Q: An arginine on one of the target's helices meets both chains of this antibody Fv. The target is a bacterial mRNA interferase toxin of the RelE/StbE family, from a type II toxin-antitoxin system.

Target sequence: MYKVVYLEQVEADLKKLDKPVIRKILDRVEKYLAQDPKGIGKPLKGEFQGYWRYRWGDYRVIYKISEKEILIAVLRIAHRKSVYEQ

Starting Fv: VH: EVQLQQFGAELVKPGASVKISCKASGYILNFLRFDWVKQSHGKSLEWIGDIYSLVSLPVYNQKFKGKATLTVDKSSSTAYMELRSLTSEDTAIYYCARHYSGGLVHWGQGTSVTVSS VL: DIVMTQSPSSLSVSAGEKVTMSCKSSQSLFDKKDNEYLLAWYQQKPGQPPKLLISGASTRASGVPDRFTGSGSGTDFTLTISSVQAEDLAVYYCQNHNLDWITFGAGTKLELK

Co-folded model of the target and the binder:
Amino acid sequence: MYKVVYLEQVEADLKKLDKPVIRKILDRVEKYLAQDPKGIGKPLKGEFQGYWRYRWGDYRVIYKISEKEILIAVLRIAHRKSVYEQ
Amino acid sequence: EVQLQQFGAELVKPGASVKISCKASGYILNFLRFDWVKQSHGKSLEWIGDIYSLVSLPVYNQKFKGKATLTVDKSSSTAYMELRSLTSEDTAIYYCARHYSGGLVHWGQGTSVTVSS
Amino acid sequence: DIVMTQSPSSLSVSAGEKVTMSCKSSQSLFDKKDNEYLLAWYQQKPGQPPKLLISGASTRASGVPDRFTGSGSGTDFTLTISSVQAEDLAVYYCQNHNLDWITFGAGTKLELK
């Protein structure tokens, strides 16, 4: 099971979302993504190579996996239309 | 391993308030959610509420709205619960616990609050 | 509120016997989106905090012995201890583990004869 660390931008990302969405997304990250980050998400390609994406409804979680540290670094949590801005 | 540290006892007078702490330590310092649970002597467990530390987002059992206030200090990895307007019915052990994967996995040892009457 | 009803309130058995205890919810605990039951079981020994035994109605938590089995569906759930050991003396609680609303049963106390 992977440890989850949220990078600084994630707090700002979450504040743009409705409270129920925040609660559900964070629960899913811990319940599913942290358990099986390679099985639940998909690797990104091109300029985002090395990053992973987990999809829930209209929302996306962008993360990196450290196998050495058994850790997931979450970089973004946003609506699909805006998650790749920045 | 994640550990939740609570201090053992508070003796308080009716009508007063008490603030109890739950300090997280160990491998993961960025907890997503702390839950608080009340257990009166010889009785079952009651869920008070939870707080997501990342955004300081508390949610309460309706029974405890107005009674309990949940806060978190991310810099010290400490969650707090304040109980106000204490009565003898508030005498109980209060646990903090870490929510994980469909359950409350890590539990503090509990803080015993005794309201003298 | 989802009411969690446990039975019996206490059990007295001999070491090595099979024990079965019941937990019933006032509403279905099935989460259709995640295809799972929102039910957990806890063990609480005297002077200790509760310990998670079972999540998702049937999934043993890490380090929980194989003699502990959770089962059931809908509103009816069962915790079974296949061969009771002395260290299993405790109160067992079931829990509705809804993300936004958590309720516990009153517990089943397990004693040895």
């Amino acid at each position: 099971m992977y440890k989850v660390v949220y990078l600084e931008q994630v707090e700002a990302d979450l504040k743009k979302l409705d409270k129920p969405v925040i609660r559900k997304i964070l629960d899913r990250v811990e319940k599913y993504l942290a358990q099986d980050p390679k099985g639940i998400g998909k690797p990104l390609k091109g300029e985002f190579q090395g990053y992973w994406r987990y999809r829930w409804g209209d929302y996306r979680v962008i993360y990196k996996i450290s196998e050495k540290e058994i850790l997931i670094a979450v970089l973004r949590i946003a609506h699909r239309k805006s998650v790749y801005e920045q | 391993e994640v550990q939740l540290q609570q201090f053992g006892a508070e003796l308080v007078k009716p009508g007063a308030s008490v603030k109890i702490s739950c300090k997280a330590s160990g491998y993961i310092l960025n907890f997503l959610r702390f839950d608080w649970v009340k257990q009166s002597h010889g009785k079952s467990l009651e869920w008070i509420g939870d707080i997501y530390s990342l955004v300081s987002l508390p949610v309460y059992n309706q029974k405890f709205k107005g009674k309990a206030t949940l806060t978190v200090d991310k810099s010290s990895s400490t969650a707090y619960m304040e109980l106000r307007s204490l009565t003898s019915e508030d005498t109980a052990i209060y646990y903090c616990a870490r929510h994980y994967s469909g359950g409350l996995v890590h539990w503090g040892q509990g803080t015993s609050v005794t309201v003298s009457s | 509120d989802i009411v969690m009803t446990q039975s019996p309130s206490s059990l007295s058995v001999s070491a090595g016997e099979k024990v079965t205890m019941s937990c019933k919810s006032s509403q279905s605990l099935f989460d259709k989106k995640d295809n799972e039951y929102l039910l957990a079981w806890y063990q609480q020994k005297p002077g200790q905090p509760p310990k998670l035994l079972i999540s998702g109605a049937s999934t043993r938590a890490s380090g929980v012995p194989d003699r502990f089995t959770g089962s059931g569906s809908g509103t009816d759930f069962t915790l079974t201890i296949s061969s009771v050991q002395a260290e299993d003396l405790a109160v067992y609680y079931c829990q509705n583990h809804n993300l936004d609303w958590i309720t516990f049963g009153a517990g089943t106390k397990l004693e040895l004869k």

What surrounds that arginine?

A: It is R23, which forms salt bridges with HC D50 and LC D100. HC and LC mark the binder's heavy and light chains, and unprefixed residues are the target's. Numbering is sequential along each chain. All structures here are computed models, and the binding outcomes are predictions drawn from them, not measurements.

Q: Does HC R33W, in CDR-H1, make the association less stable?

A: Yes, it is predicted to be far less stable. HC R33 sits close to R23 despite their shared positive charge, yet with tryptophan the Fv has no reliable modelled placement. The contacts don't explain why. The starting design remains the baseline.

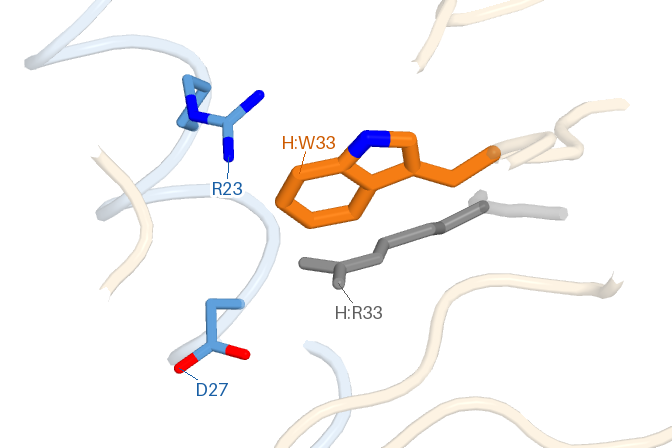
HC R33W with R23 and D27; close-ups show the old side chain in gray, the new in orange and target residues in blue. These views use one predicted model apiece and draw its polar contacts as dashes; some don't hold up in repeat predictions, and the text doesn't count them.

Q: Is HC R98S, in CDR-H3, bad news for binding?

A: No, the prediction is neither good nor bad. Serine gives up the arginine's salt bridge to E30 and makes no lasting contact, so that bridge appears dispensable. The edit isn't kept.

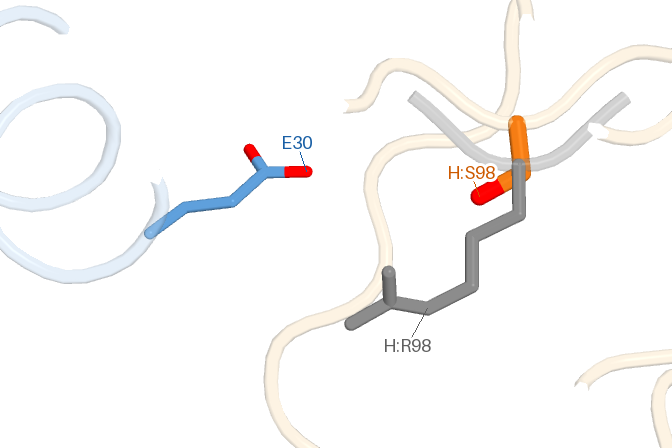
HC R98S with target E30.

Q: Should LC D31W, in CDR-L1, go into affinity maturation?

A: No, it is predicted to undermine binding severely. The aspartate only grazes K24, but with tryptophan no dependable binding arrangement emerges. A bulky ring may not fit this part of the loop.

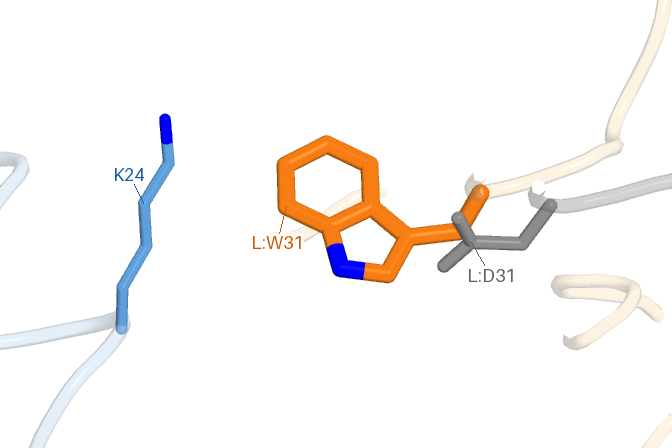
LC D31W with target K24.

Q: Compared with the baseline, does LC E36D in CDR-L1 improve binding?

A: No, predicted binding is on a par. The shorter acid keeps the salt bridge to K31 and adds a hydrogen bond to Y32. Either acid seems to serve, and the glutamate stays.

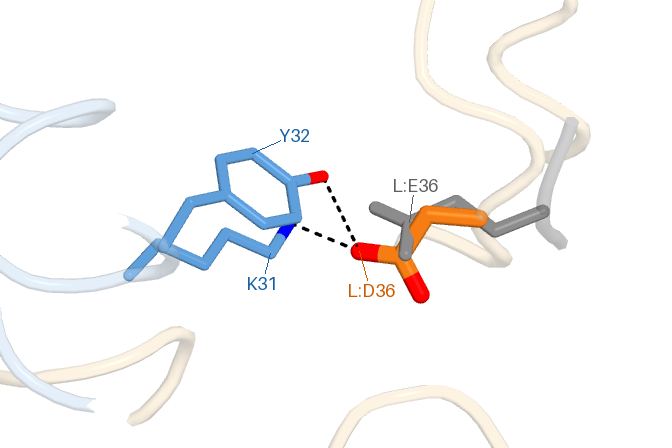
LC E36D with target K31 and Y32.

Q: Do HC I28L, HC L32D and HC S101F together destabilize the complex?

A: Yes, the modelled association is less stable. In CDR-H1, HC 28 loses its slight touch on V4, and HC 32 stops packing against Y6 and E30. In CDR-H3, HC 101 goes from brushing Q35 to resting against M1, K31 and Q35. Other losses include LC D100's bridge to R23. An acid may suit the neighborhood of E30 poorly, but no edit is isolated.

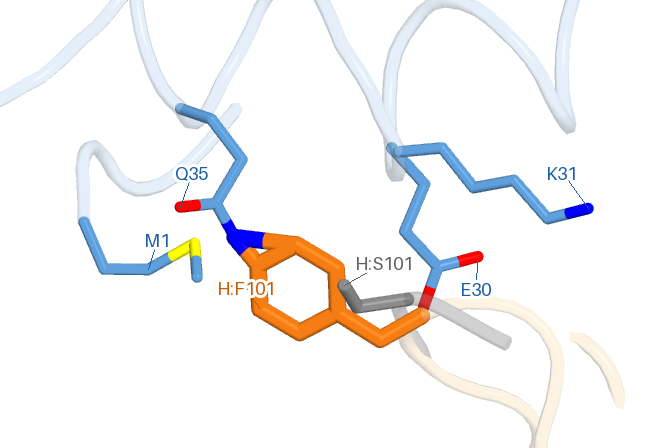
HC S101F with target M1, E30, K31 and Q35.

Q: Is HC P58I, in CDR-H2, bad news?

A: Yes, binding is predicted to weaken. The backbone hydrogen bond from HC P58 to K19 disappears, while HC L29 gains packing against K3 and V4, and HC L57 against R23. These mixed changes leave the cause unclear.

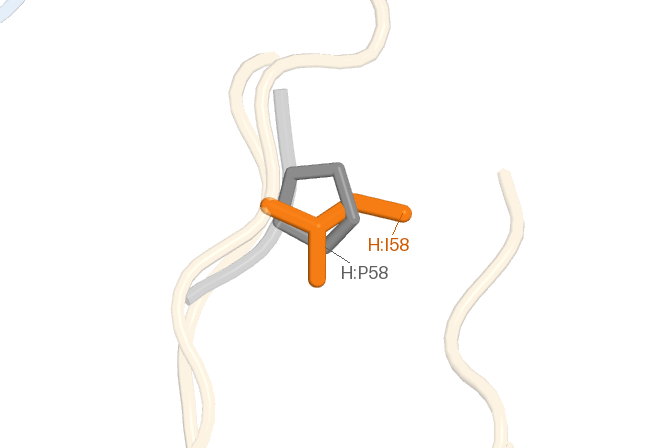
HC P58I, with no target residue near enough to draw.

Q: Should HC N30Q, HC D50S and LC L38P go forward together?

A: No, they are expected to undermine binding. In CDR-H2, HC 50 loses its salt bridge to R23. HC 30 shifts its faint contacts from V4 and Y6 to V5 and Y6, and LC 38 no longer grazes K31. Hydrogen bonds to K19 and Y32 also go. The lost bridge is a plausible cause, though the edits can't be separated.

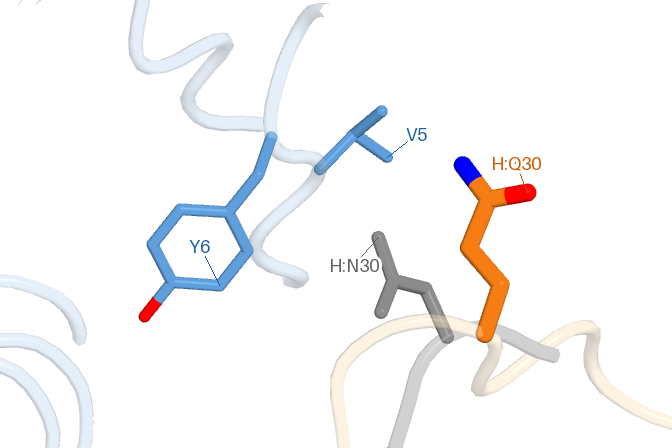
HC N30Q with target V5 and Y6.

Q: Does LC K33E, in CDR-L1, improve on the baseline?

A: Yes, predicted binding improves. The lysine has no stable partner, whereas glutamate forms salt bridges with K24 and R28 and a hydrogen bond with W56. Reversing the charge appears to suit this basic patch, even though LC D34 now lies near the like-charged D27. This variant becomes the baseline.

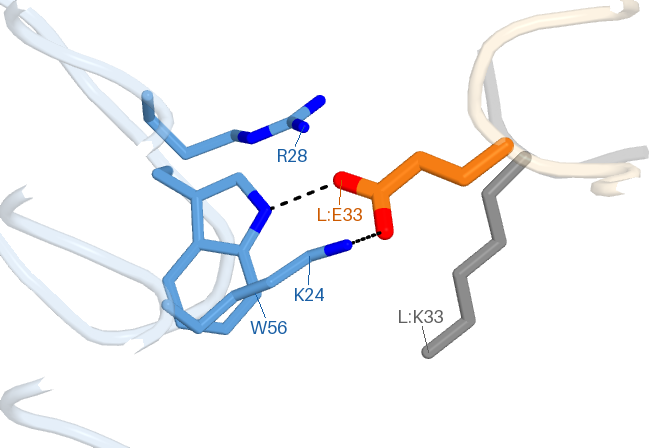
LC K33E with target K24, R28 and W56.

Q: Do HC Y52H, HC Y100L and HC G102S make the association less stable?

A: Yes, predicted stability falls. In CDR-H2, histidine keeps the tyrosine's packing against L26 but trades contact with R23 for a hydrogen bond to E30. In CDR-H3, HC 100 loses its packing against E30, and HC 102 stays unengaged. Among other shifts, LC E33 loses its hydrogen bond to W56. No single edit can be blamed.

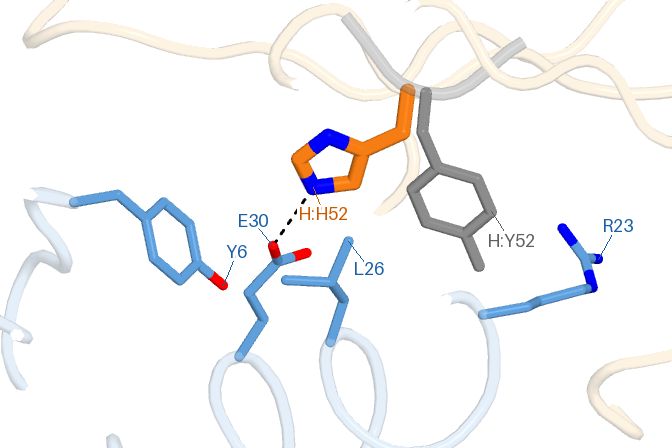
HC Y52H with target Y6, R23, L26 and E30.

Q: Is the combination of HC L29F, HC F31A and HC Y52H bad news?

A: No, the prediction is good news. Where HC F31 only skims Y6, alanine nestles against V4 and Y6, perhaps because its small size lets CDR-H1 approach. HC 29 makes no lasting contact either way, and HC H52 again meets L26 and hydrogen-bonds to E30. HC Y100 loses contact with E30, and LC D34 with Y32. Credit belongs to the set, and all three edits join the baseline.

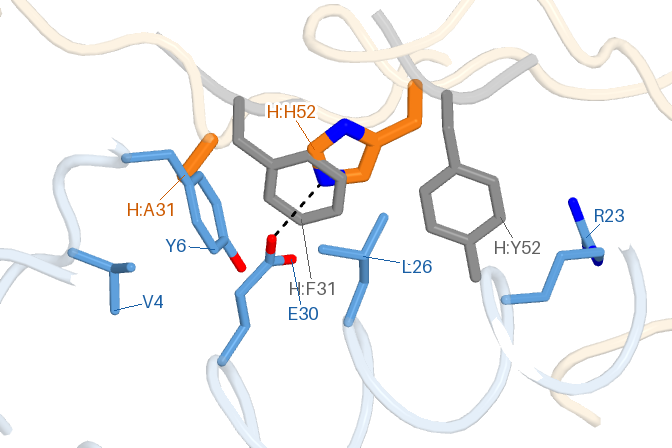
HC Y52H and HC F31A with target V4, Y6, R23, L26 and E30.

Q: Should HC F29V, HC V59K and LC E33Y enter affinity maturation?

A: No, they are predicted to weaken binding greatly. Tyrosine at LC 33 merely brushes R28, giving up the bridges to K24 and R28 and the bond to W56. HC 59 still lies against R23 but now brings a like charge. HC V29 picks up V4 as HC A31 loses it. Worse charge matching is a likely reason, though no edit is tested alone.

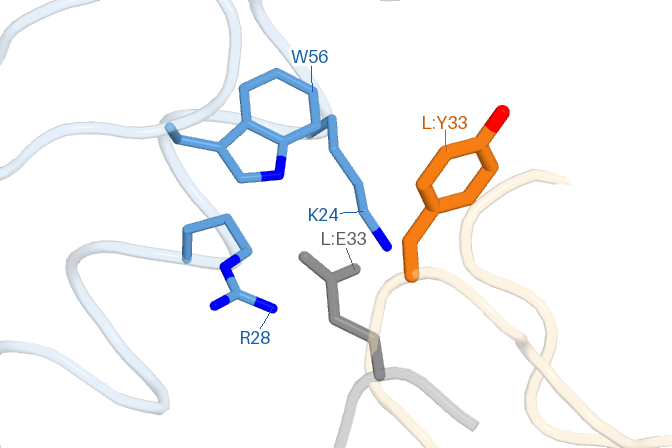
LC E33Y with target K24, R28 and W56.

Q: Does the HC D50P variant bind better than the baseline?

A: No, predicted binding declines. The salt bridge to R23 goes, as does LC L99's backbone hydrogen bond to it. Both serine and proline at HC 50 appear in losing variants, suggesting that the acid matters, although proline may also strain the backbone.

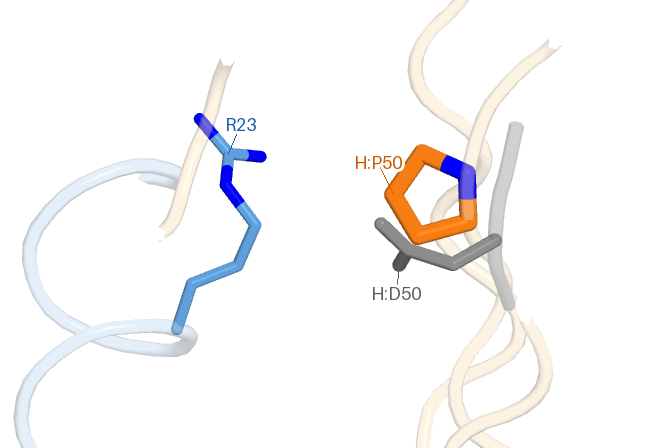
HC D50P with target R23.

Q: Does HC N30T loosen the association?

A: Yes, it is predicted to be less stable. In this baseline, HC N30 lies against Y6 and hydrogen-bonds to its backbone. Threonine only grazes V4, and HC A31 loses its V4 packing. The asparagine's amide seems to help position CDR-H1 along this strand.

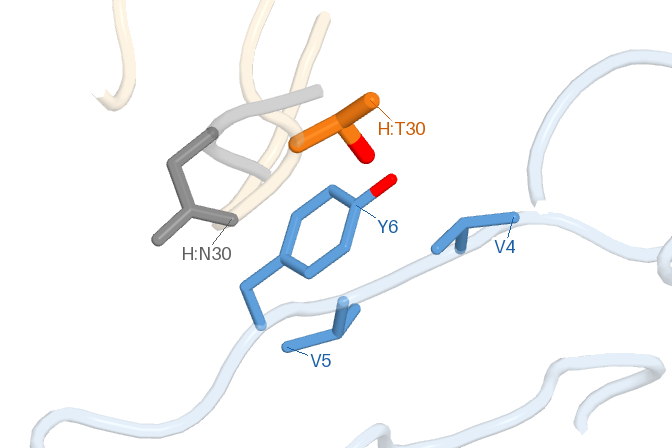
HC N30T with target V4, V5 and Y6.

Q: Is HC Y100R bad news for binding?

A: No, it is predicted to make little difference. The tyrosine's packing against M1 gives way to packing and a salt bridge with E30, while HC H52 loses its hydrogen bond to that glutamate. Gains and losses may cancel, and the tyrosine stays.

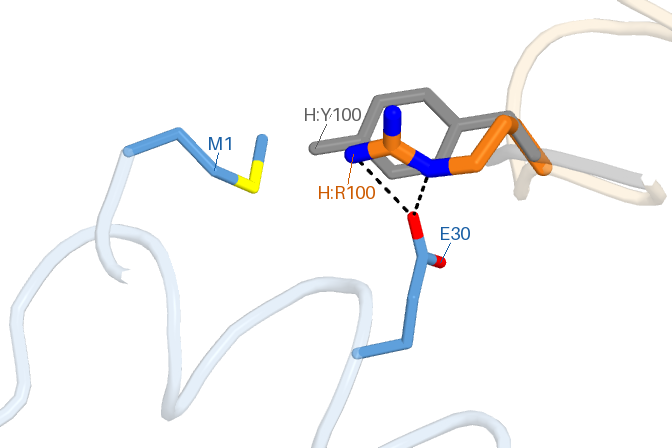
HC Y100R with target M1 and E30.

Q: Should HC R33G be carried forward?

A: No, it is expected to damage binding badly. Removing the positive charge beside R23 again leaves no trustworthy modelled complex. Since both a tiny and a bulky replacement fare so poorly, the arginine may support the binder's own loop structure.

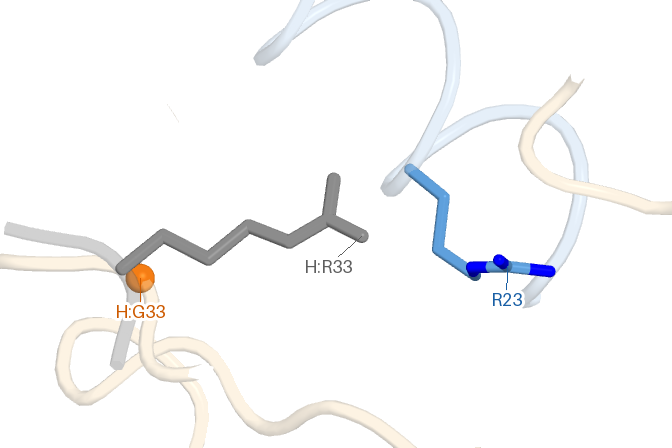
HC R33G with target R23.

Q: Against the baseline, does HC I28P improve binding?

A: Yes, predicted binding improves. Isoleucine scarcely reaches V5, whereas proline sits against both V4 and V5. Its ring may hold CDR-H1 in a shape that fits this nonpolar stretch of strand. The edit joins the baseline.

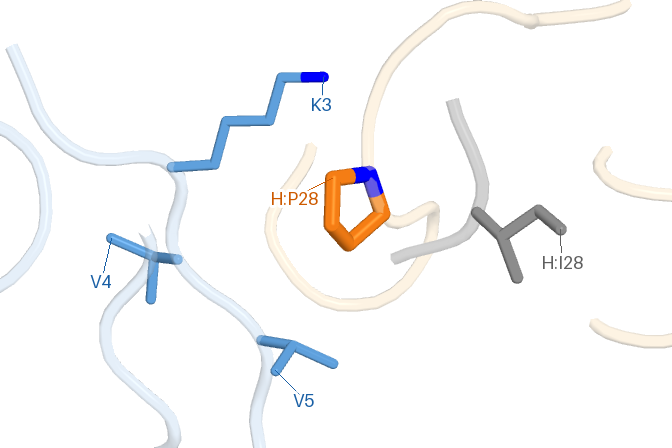
HC I28P with target K3, V4 and V5.

Q: Does HC P58T make the association less stable?

A: No, predicted stability is about the same, and the proline stays. The backbone hydrogen bond to K19 goes, HC L57 gains packing against I22 and R23, and HC V55 exchanges I22 for E11. Isoleucine at HC 58 loses the same bond, so that loss alone probably doesn't explain its poorer result.

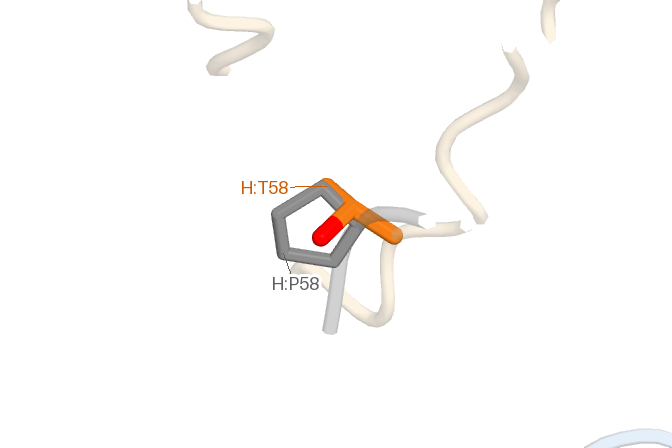
HC P58T, with no target residue near enough to draw.

Q: Which design comes out best overall?

A: The one carrying LC K33E, HC I28P, HC L29F, HC F31A and HC Y52H. It is predicted to bind far better than the start, with a confidently modelled interface.

Final sequence: VH: EVQLQQFGAELVKPGASVKISCKASGYPFNALRFDWVKQSHGKSLEWIGDIHSLVSLPVYNQKFKGKATLTVDKSSSTAYMELRSLTSEDTAIYYCARHYSGGLVHWGQGTSVTVSS VL: DIVMTQSPSSLSVSAGEKVTMSCKSSQSLFDKEDNEYLLAWYQQKPGQPPKLLISGASTRASGVPDRFTGSGSGTDFTLTISSVQAEDLAVYYCQNHNLDWITFGAGTKLELK

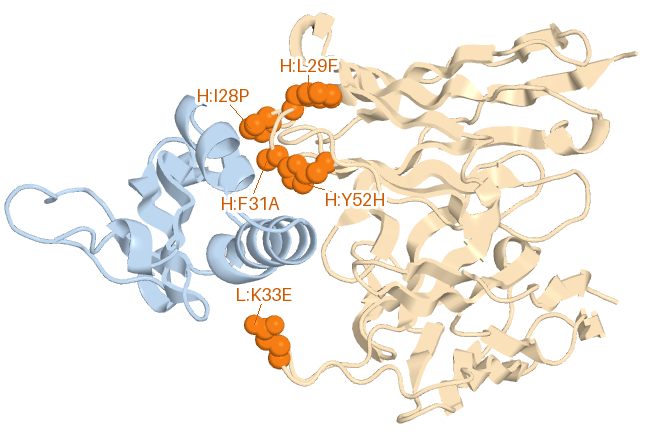
The final complex, with the target pale blue, the binder pale orange and side chains that differ from the start as orange spheres.

Q: What does this target want from a binder?

A: The predictions favor acids facing its basic helix: HC D50 and LC D100 at R23, LC E33 at K24 and R28, LC D34 at R28 and K31, and either acid at LC 36 for K31.

Along the strand from V4 to Y6, they favor a close-fitting CDR-H1, with proline at HC 28 and asparagine at HC 30. A small alanine at HC 31 and a hydrogen-bonding histidine at HC 52 also fit, though their support comes only from a combined variant. Nonpolar HC L54 and HC V55 cover the patch around L14, but neither is tested by an edit.

The predictions argue against replacing HC R33, however awkward its charge looks, against tryptophan at LC 31, and against giving up the acids at HC 50 and LC 33. A salt bridge to E30 seems optional, so charge pairing is best spent on the basic side chains of the helix.